# Fitting a helical minibinder to ribosome-binding factor A

How do you cover an oily patch of protein without stranding the polar groups around it? This site on ribosome-binding factor A from Bacteroidota poses that problem. Its strands mix hydrophobic side chains with hydroxyls, and the flanking helices are rich in charges, which give up water reluctantly.

Here is the target: METKRQQKVARLLQKELAEIFQNETHLTSNQDLITVTQVNISKDLSVVRVFLSIFSTKDKMLTLNLINDKKKEIRFKLGQRIKNQLRAVPELIFYLDDTLDHLENIDNLLKK

And here is the starting minibinder, 77 residues long: SVMEKMLNNVRSLARRPAKTALEVLKRVVQAKLSAKNAKLVAEEGDKEDKRIFKEIQRTVKRMEKRLARAIEREARQ

Predicted starting complex, target first:
């Protein structure tokens, strides 16, 4: 169960990270659509888990690897955006959100 | 702007060819996730940002109508 402060910080981080991915097209291929679907912040606000939906014609894991290669740059940009709101910039951990991939499996099971 | 880029992304999802209702559903879910982020941005934005968010919402609604038609078409097969 998240506290009120965790919820507020998570909402802020989701907004700011979404803007970073929209503005910084060099982070991935211009053909990839990357959406921040969920943000989970630790209780001490030191680590944020960022879930990404990647709509791509290519390998989603390749895109995730490119994002991980640029983690320091993304964290720096996040720090610049939140410097007046948080005293410390959380460490970022990126995950692939595979919800859309699971819809196909569920659909197949339900067709019976 | 960020809002314009988000609108363009949602419009791209709406324009991409889709053969099955499942493909349309995936596009609708992705567009709704993008719209959630756009809402967060628009809440702190100016009048133009809020106008663009409304256009994102209208685009998602059109995509939902396409999903309903795709489901109906497959049900007749």

Each design made edits to the parent sequence, meaning the best binder up to that point. All structures and outcomes here were computed, and no affinity was measured.

## Helix 2 beside the target's charged helix

The first design was L40E/V41Y. Binder L40 had rested against target R11, Q14 and K15, and V41 against target E19. The calculation strongly disfavored the pair. It gave no reliable bound structure, so the contacts could not tell us why.

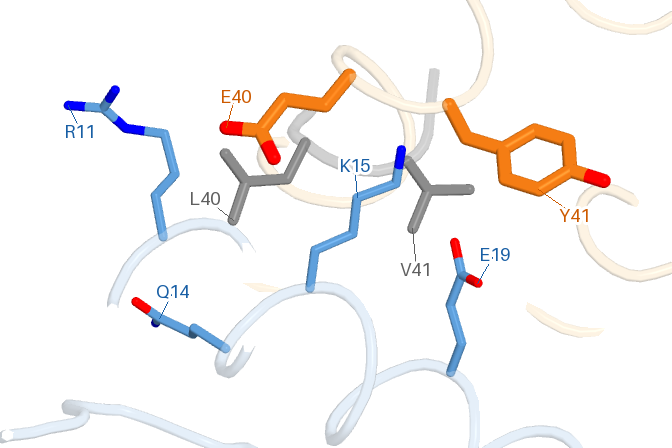
L40E/V41Y near target R11, Q14, K15 and E19, with old side chains gray, new ones orange and target residues blue. In every panel, a dashed line is a polar contact in that particular model; a bond that most other predictions lack is treated as absent in the text.

V41W changed only the valine beside target E19. This too was strongly disfavored, and the binder could not be placed with confidence. Tryptophan was probably too bulky for that spot.

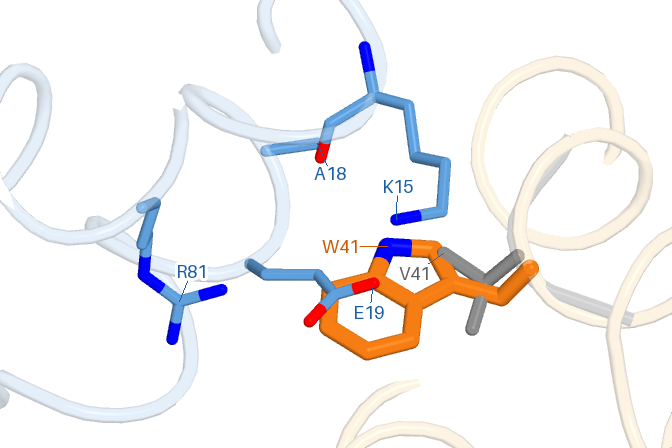
V41W laid onto the parent's pose, near target K15, A18, E19 and R81.

Next came N9H/L40K/E44D. Besides the leucine, it replaced an asparagine that hydrogen-bonded to target Q22 and touched L33, and a glutamate paired with target K15. It was heavily disfavored, with no dependable pose. Lysine may have repelled target R11 and K15, though no edit was tested alone.

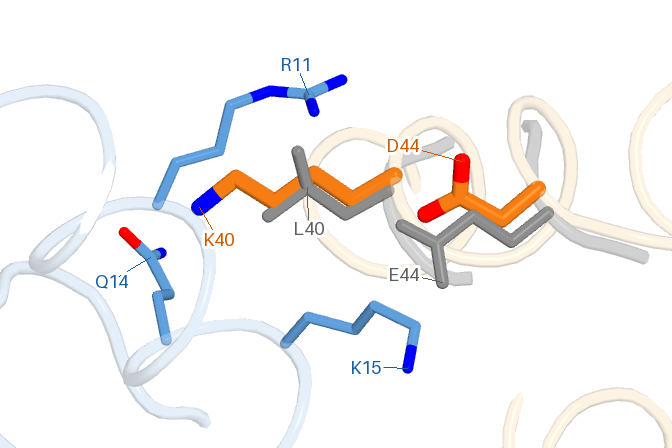
L40K/E44D laid onto the parent's pose, near target R11, Q14 and K15.

## The strands and their surroundings

Q30F replaced a glutamine that hydrogen-bonded to target T35 and S53 and lay against F55 and L100. The calculation strongly favored it, and it became the parent sequence. The ring contacted target L33, I34, T35, S53, I54, F55 and L100. Covering this largely hydrophobic patch apparently outweighed the lost hydrogen bonds.

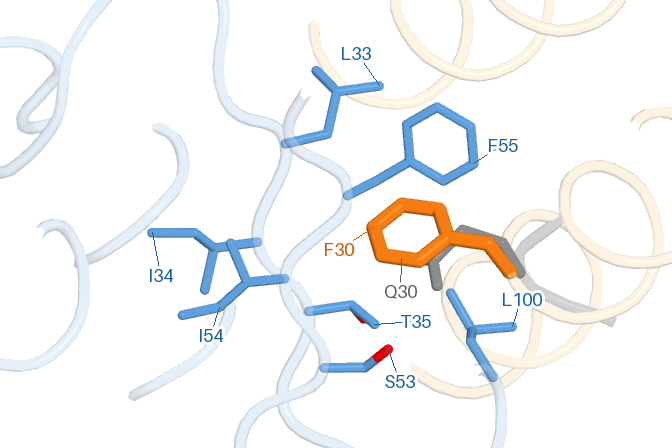
Q30F among target L33, I34, T35, S53, I54, F55 and L100.

L22E/N37E/V41H followed. Binder L22 had touched target L103, E104 and D107, and V41 target E19; binder N37 had touched target A18 and hydrogen-bonded to Q14, T35 and the V36 backbone. The design was strongly disfavored. H41 gained hydrogen bonds, but E37 lost those to target Q14 and T35, E22 made no lasting contact, and binder K26 lost its salt bridge to target E104. Glutamate at 22 plausibly suited its acidic neighbors poorly.

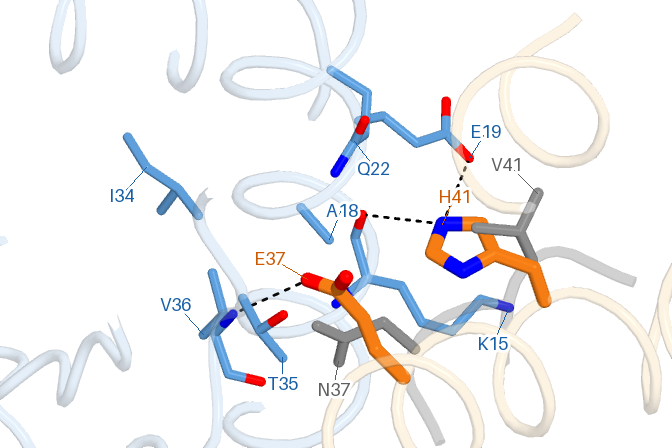
N37E/V41H near target K15, A18, E19, T35 and V36.

L22R/N37T replaced that same leucine and asparagine, and was disfavored by a wide margin. Neither new residue held a contact, the binder shifted, and its E43 lost a salt bridge to target R11. Losing support at two distant points may have unseated the helix.

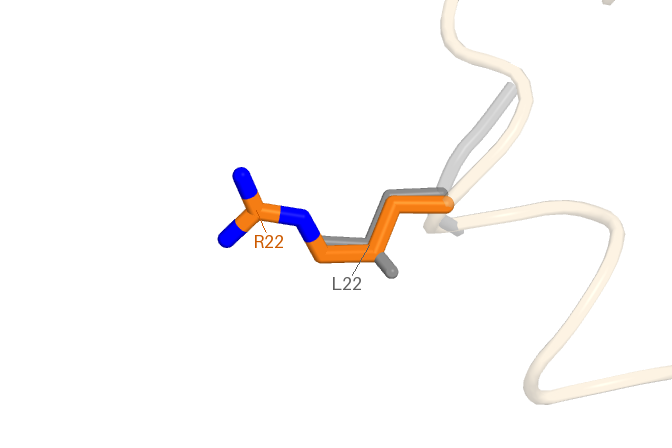
L22R, with the old binder laid onto the new pose.

## The polar rim

In helix 1, V2T replaced a valine lying on target E19 and Q22. The calculation was essentially indifferent, and the parent sequence stayed. Threonine kept both contacts and added a hydrogen bond to target N23, which perhaps only replaced one to water.

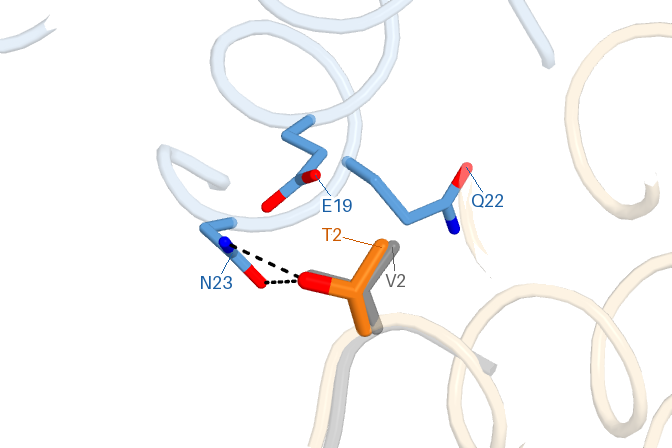
V2T beside target E19, Q22 and N23.

K36Y/V41Q altered a lysine that grazed target Q14 and T37, plus the valine on target E19. It was strongly disfavored. No trustworthy complex emerged, leaving each edit's share unknown.

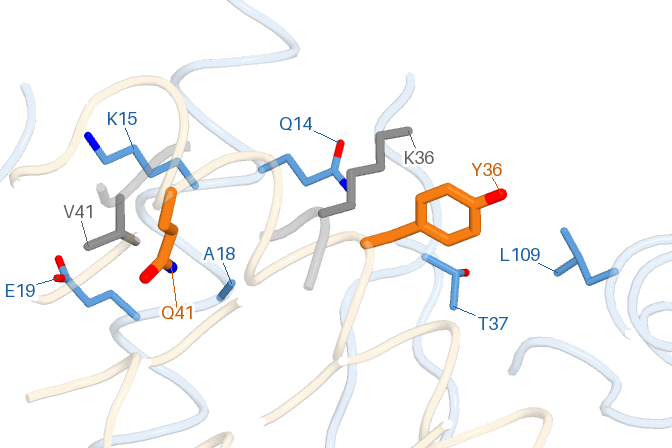
K36Y/V41Q near target Q14, K15, A18, E19 and T37.

Then came S34K/N37Q. The serine had only brushed target T35, while the asparagine hydrogen-bonded to target Q14, T35 and V36. The calculation favored this pair, and both edits were carried forward. K34 hydrogen-bonded to target Q22, T35 and the I34 backbone. Q37 kept the V36 backbone bond and traded the others for one to target Q22. The longer side chains seemed to reach polar partners better, although we cannot divide the credit.

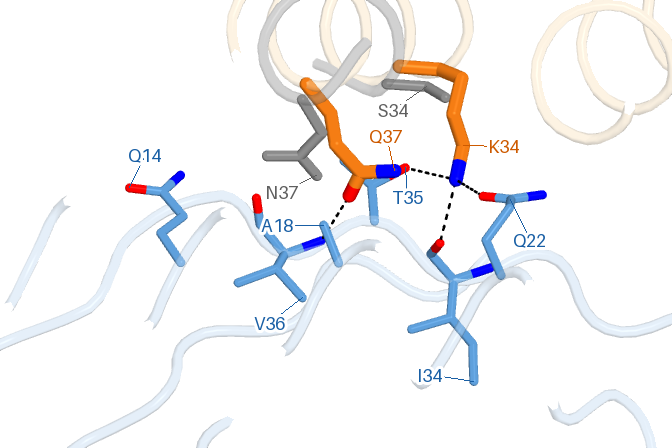
S34K/N37Q among target Q14, A18, Q22, I34, T35 and V36.

## The ends of helix 2

L40Q changed just the leucine against target R11, Q14 and K15. It was disfavored. Glutamine hydrogen-bonded to the R11 backbone but gave up the packing. Even charged side chains have carbon-rich stems, and leucine probably covered them better.

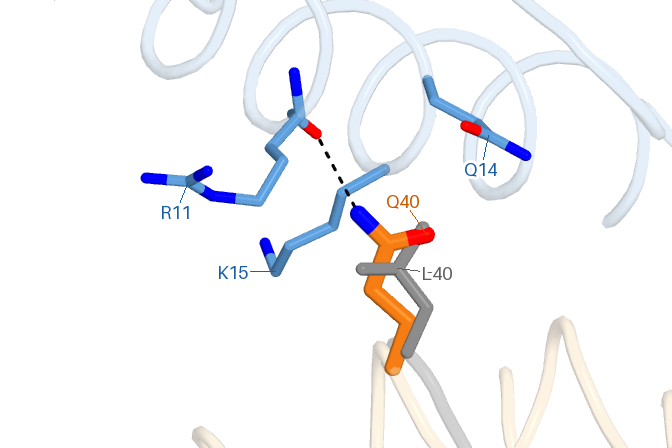
L40Q beside target R11, Q14 and K15.

In L22K/R27F/V41R, the outgoing residues touched target D107, F55 and E19, respectively. The calculation strongly disfavored the combination. All those contacts survived, and R41 formed a salt bridge with target E19, but it also sat close to target R81. That repulsion, along with lost binder contacts to target T35, may explain the result.

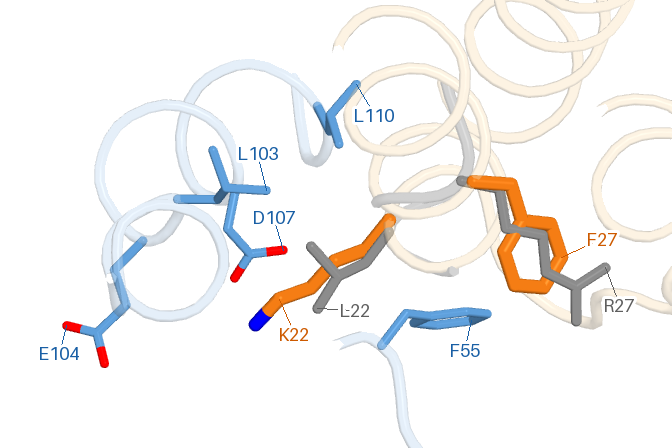
L22K/R27F near target F55, L103, E104 and D107.

K26F exchanged the lysine paired with target E104 for an aromatic ring. This single edit was heavily disfavored and left no convincing pose. The likely cost was the salt bridge, although ring bulk could also have mattered.

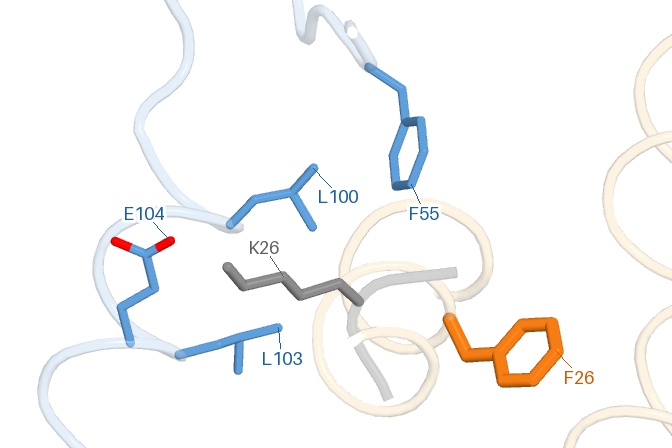
K26F laid onto the parent's pose, near target F55, L100, L103 and E104.

## The central patch and its edges

V2K/F30Y changed the valine on target E19 and Q22 and the ring lying across the strands. It was strongly disfavored, and the binder's placement became uncertain. Burying tyrosine's hydroxyl might have been costly, but so might the new lysine.

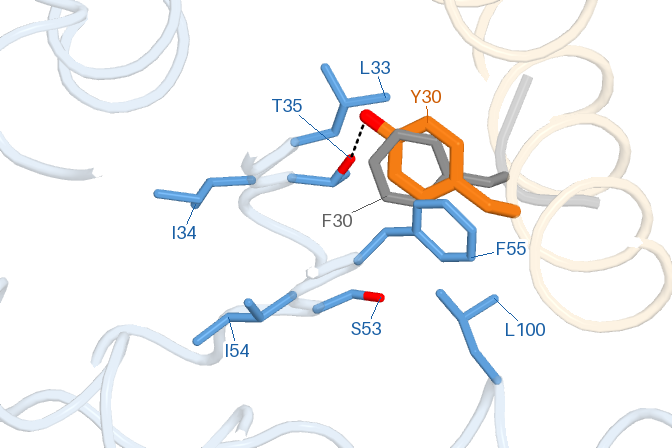
F30Y among target L33, I34, T35, S53, I54, F55 and L100.

Next was K5L/L13A/L33I. Binder K5 had contacted target Q22 and N23, binder L13 target L33 and F55, and binder L33 target T37. The calculation disfavored this sharply and offered no reliable complex. Alanine may have left hydrophobic surface uncovered, though the effects could not be separated.

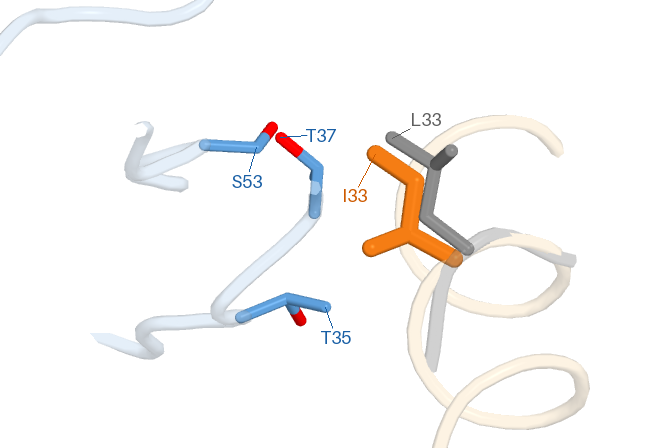
Binder edit L33I laid onto the parent's pose, near target T35, T37 and S53.

R16M/L33M/K39Q replaced a loop arginine that skimmed target Q31, L33 and F55, the leucine on target T37, and a lysine with no regular partner. The design was favored and became the parent sequence. M16 settled against target F55, M33 reached target T99 as well as T37, and Q39 stayed uninvolved. Flexible methionines plausibly extended the packing around the patch, but no edit was isolated.

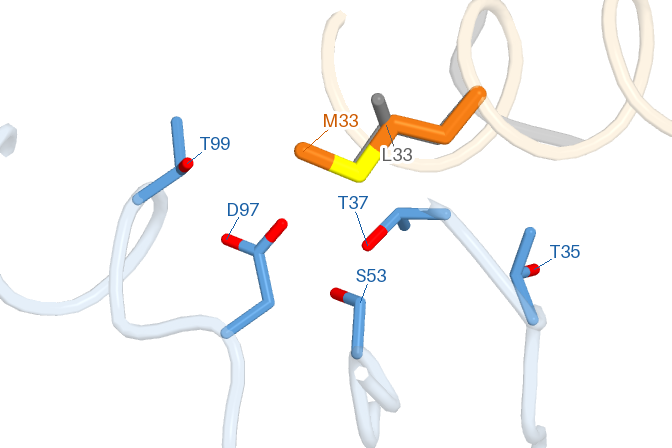
Binder edit L33M near target T35, T37, S53, D97 and T99.

R27V/F30L/M33R changed the arginine on target F55, the central ring, and the methionine on target T37 and T99. The calculation disfavored it. R33 gained hydrogen bonds to target S53 and T99 and a salt bridge to D97, but V27 lost contact and L30 kept only target F55 and L100. The polar gains apparently did not repay the lost packing.

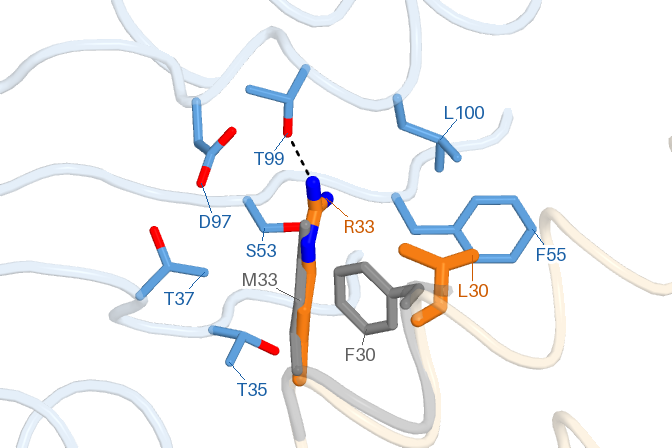
F30L/M33R among target T37, S53, F55, D97, T99 and L100.

## The whole interface

The best design carried R16M/Q30F/L33M/S34K/N37Q/K39Q, and the calculation strongly favored it over the start.

Its sequence was: SVMEKMLNNVRSLARMPAKTALEVLKRVVFAKMKAKQAQLVAEEGDKEDKRIFKEIQRTVKRMEKRLARAIEREARQ

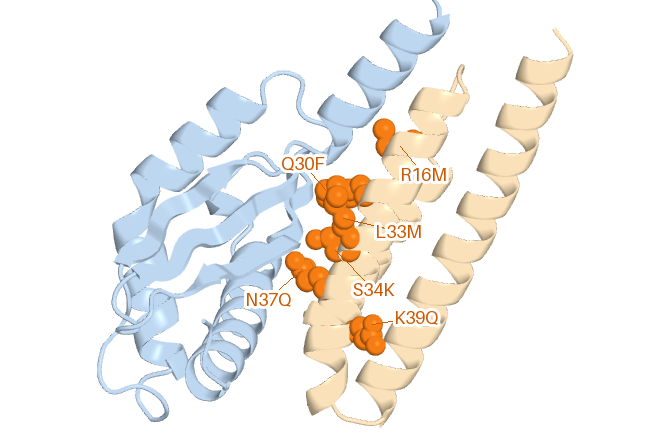
The final complex, with the target pale blue, the binder pale orange and side chains that differ from the start as orange spheres.

So what does this target want? Most clearly, the predictions favored phenylalanine at binder position 30, spread across the strands and target L100. Around it, they favored designs with methionines at 16 and 33 and long hydrogen-bonding side chains, lysine and glutamine, at 34 and 37, though these arrived in groups.

Farther out, the predictions favored keeping binder K26 opposite target E104, leucine at 40 and a compact valine at 41. Binder L13 and L22 also supplied modelled packing, but were never edited alone. The predictions argued against great bulk at 41, an aromatic ring at 26, and trading well-fitted hydrophobic packing for polar contacts, as at 40.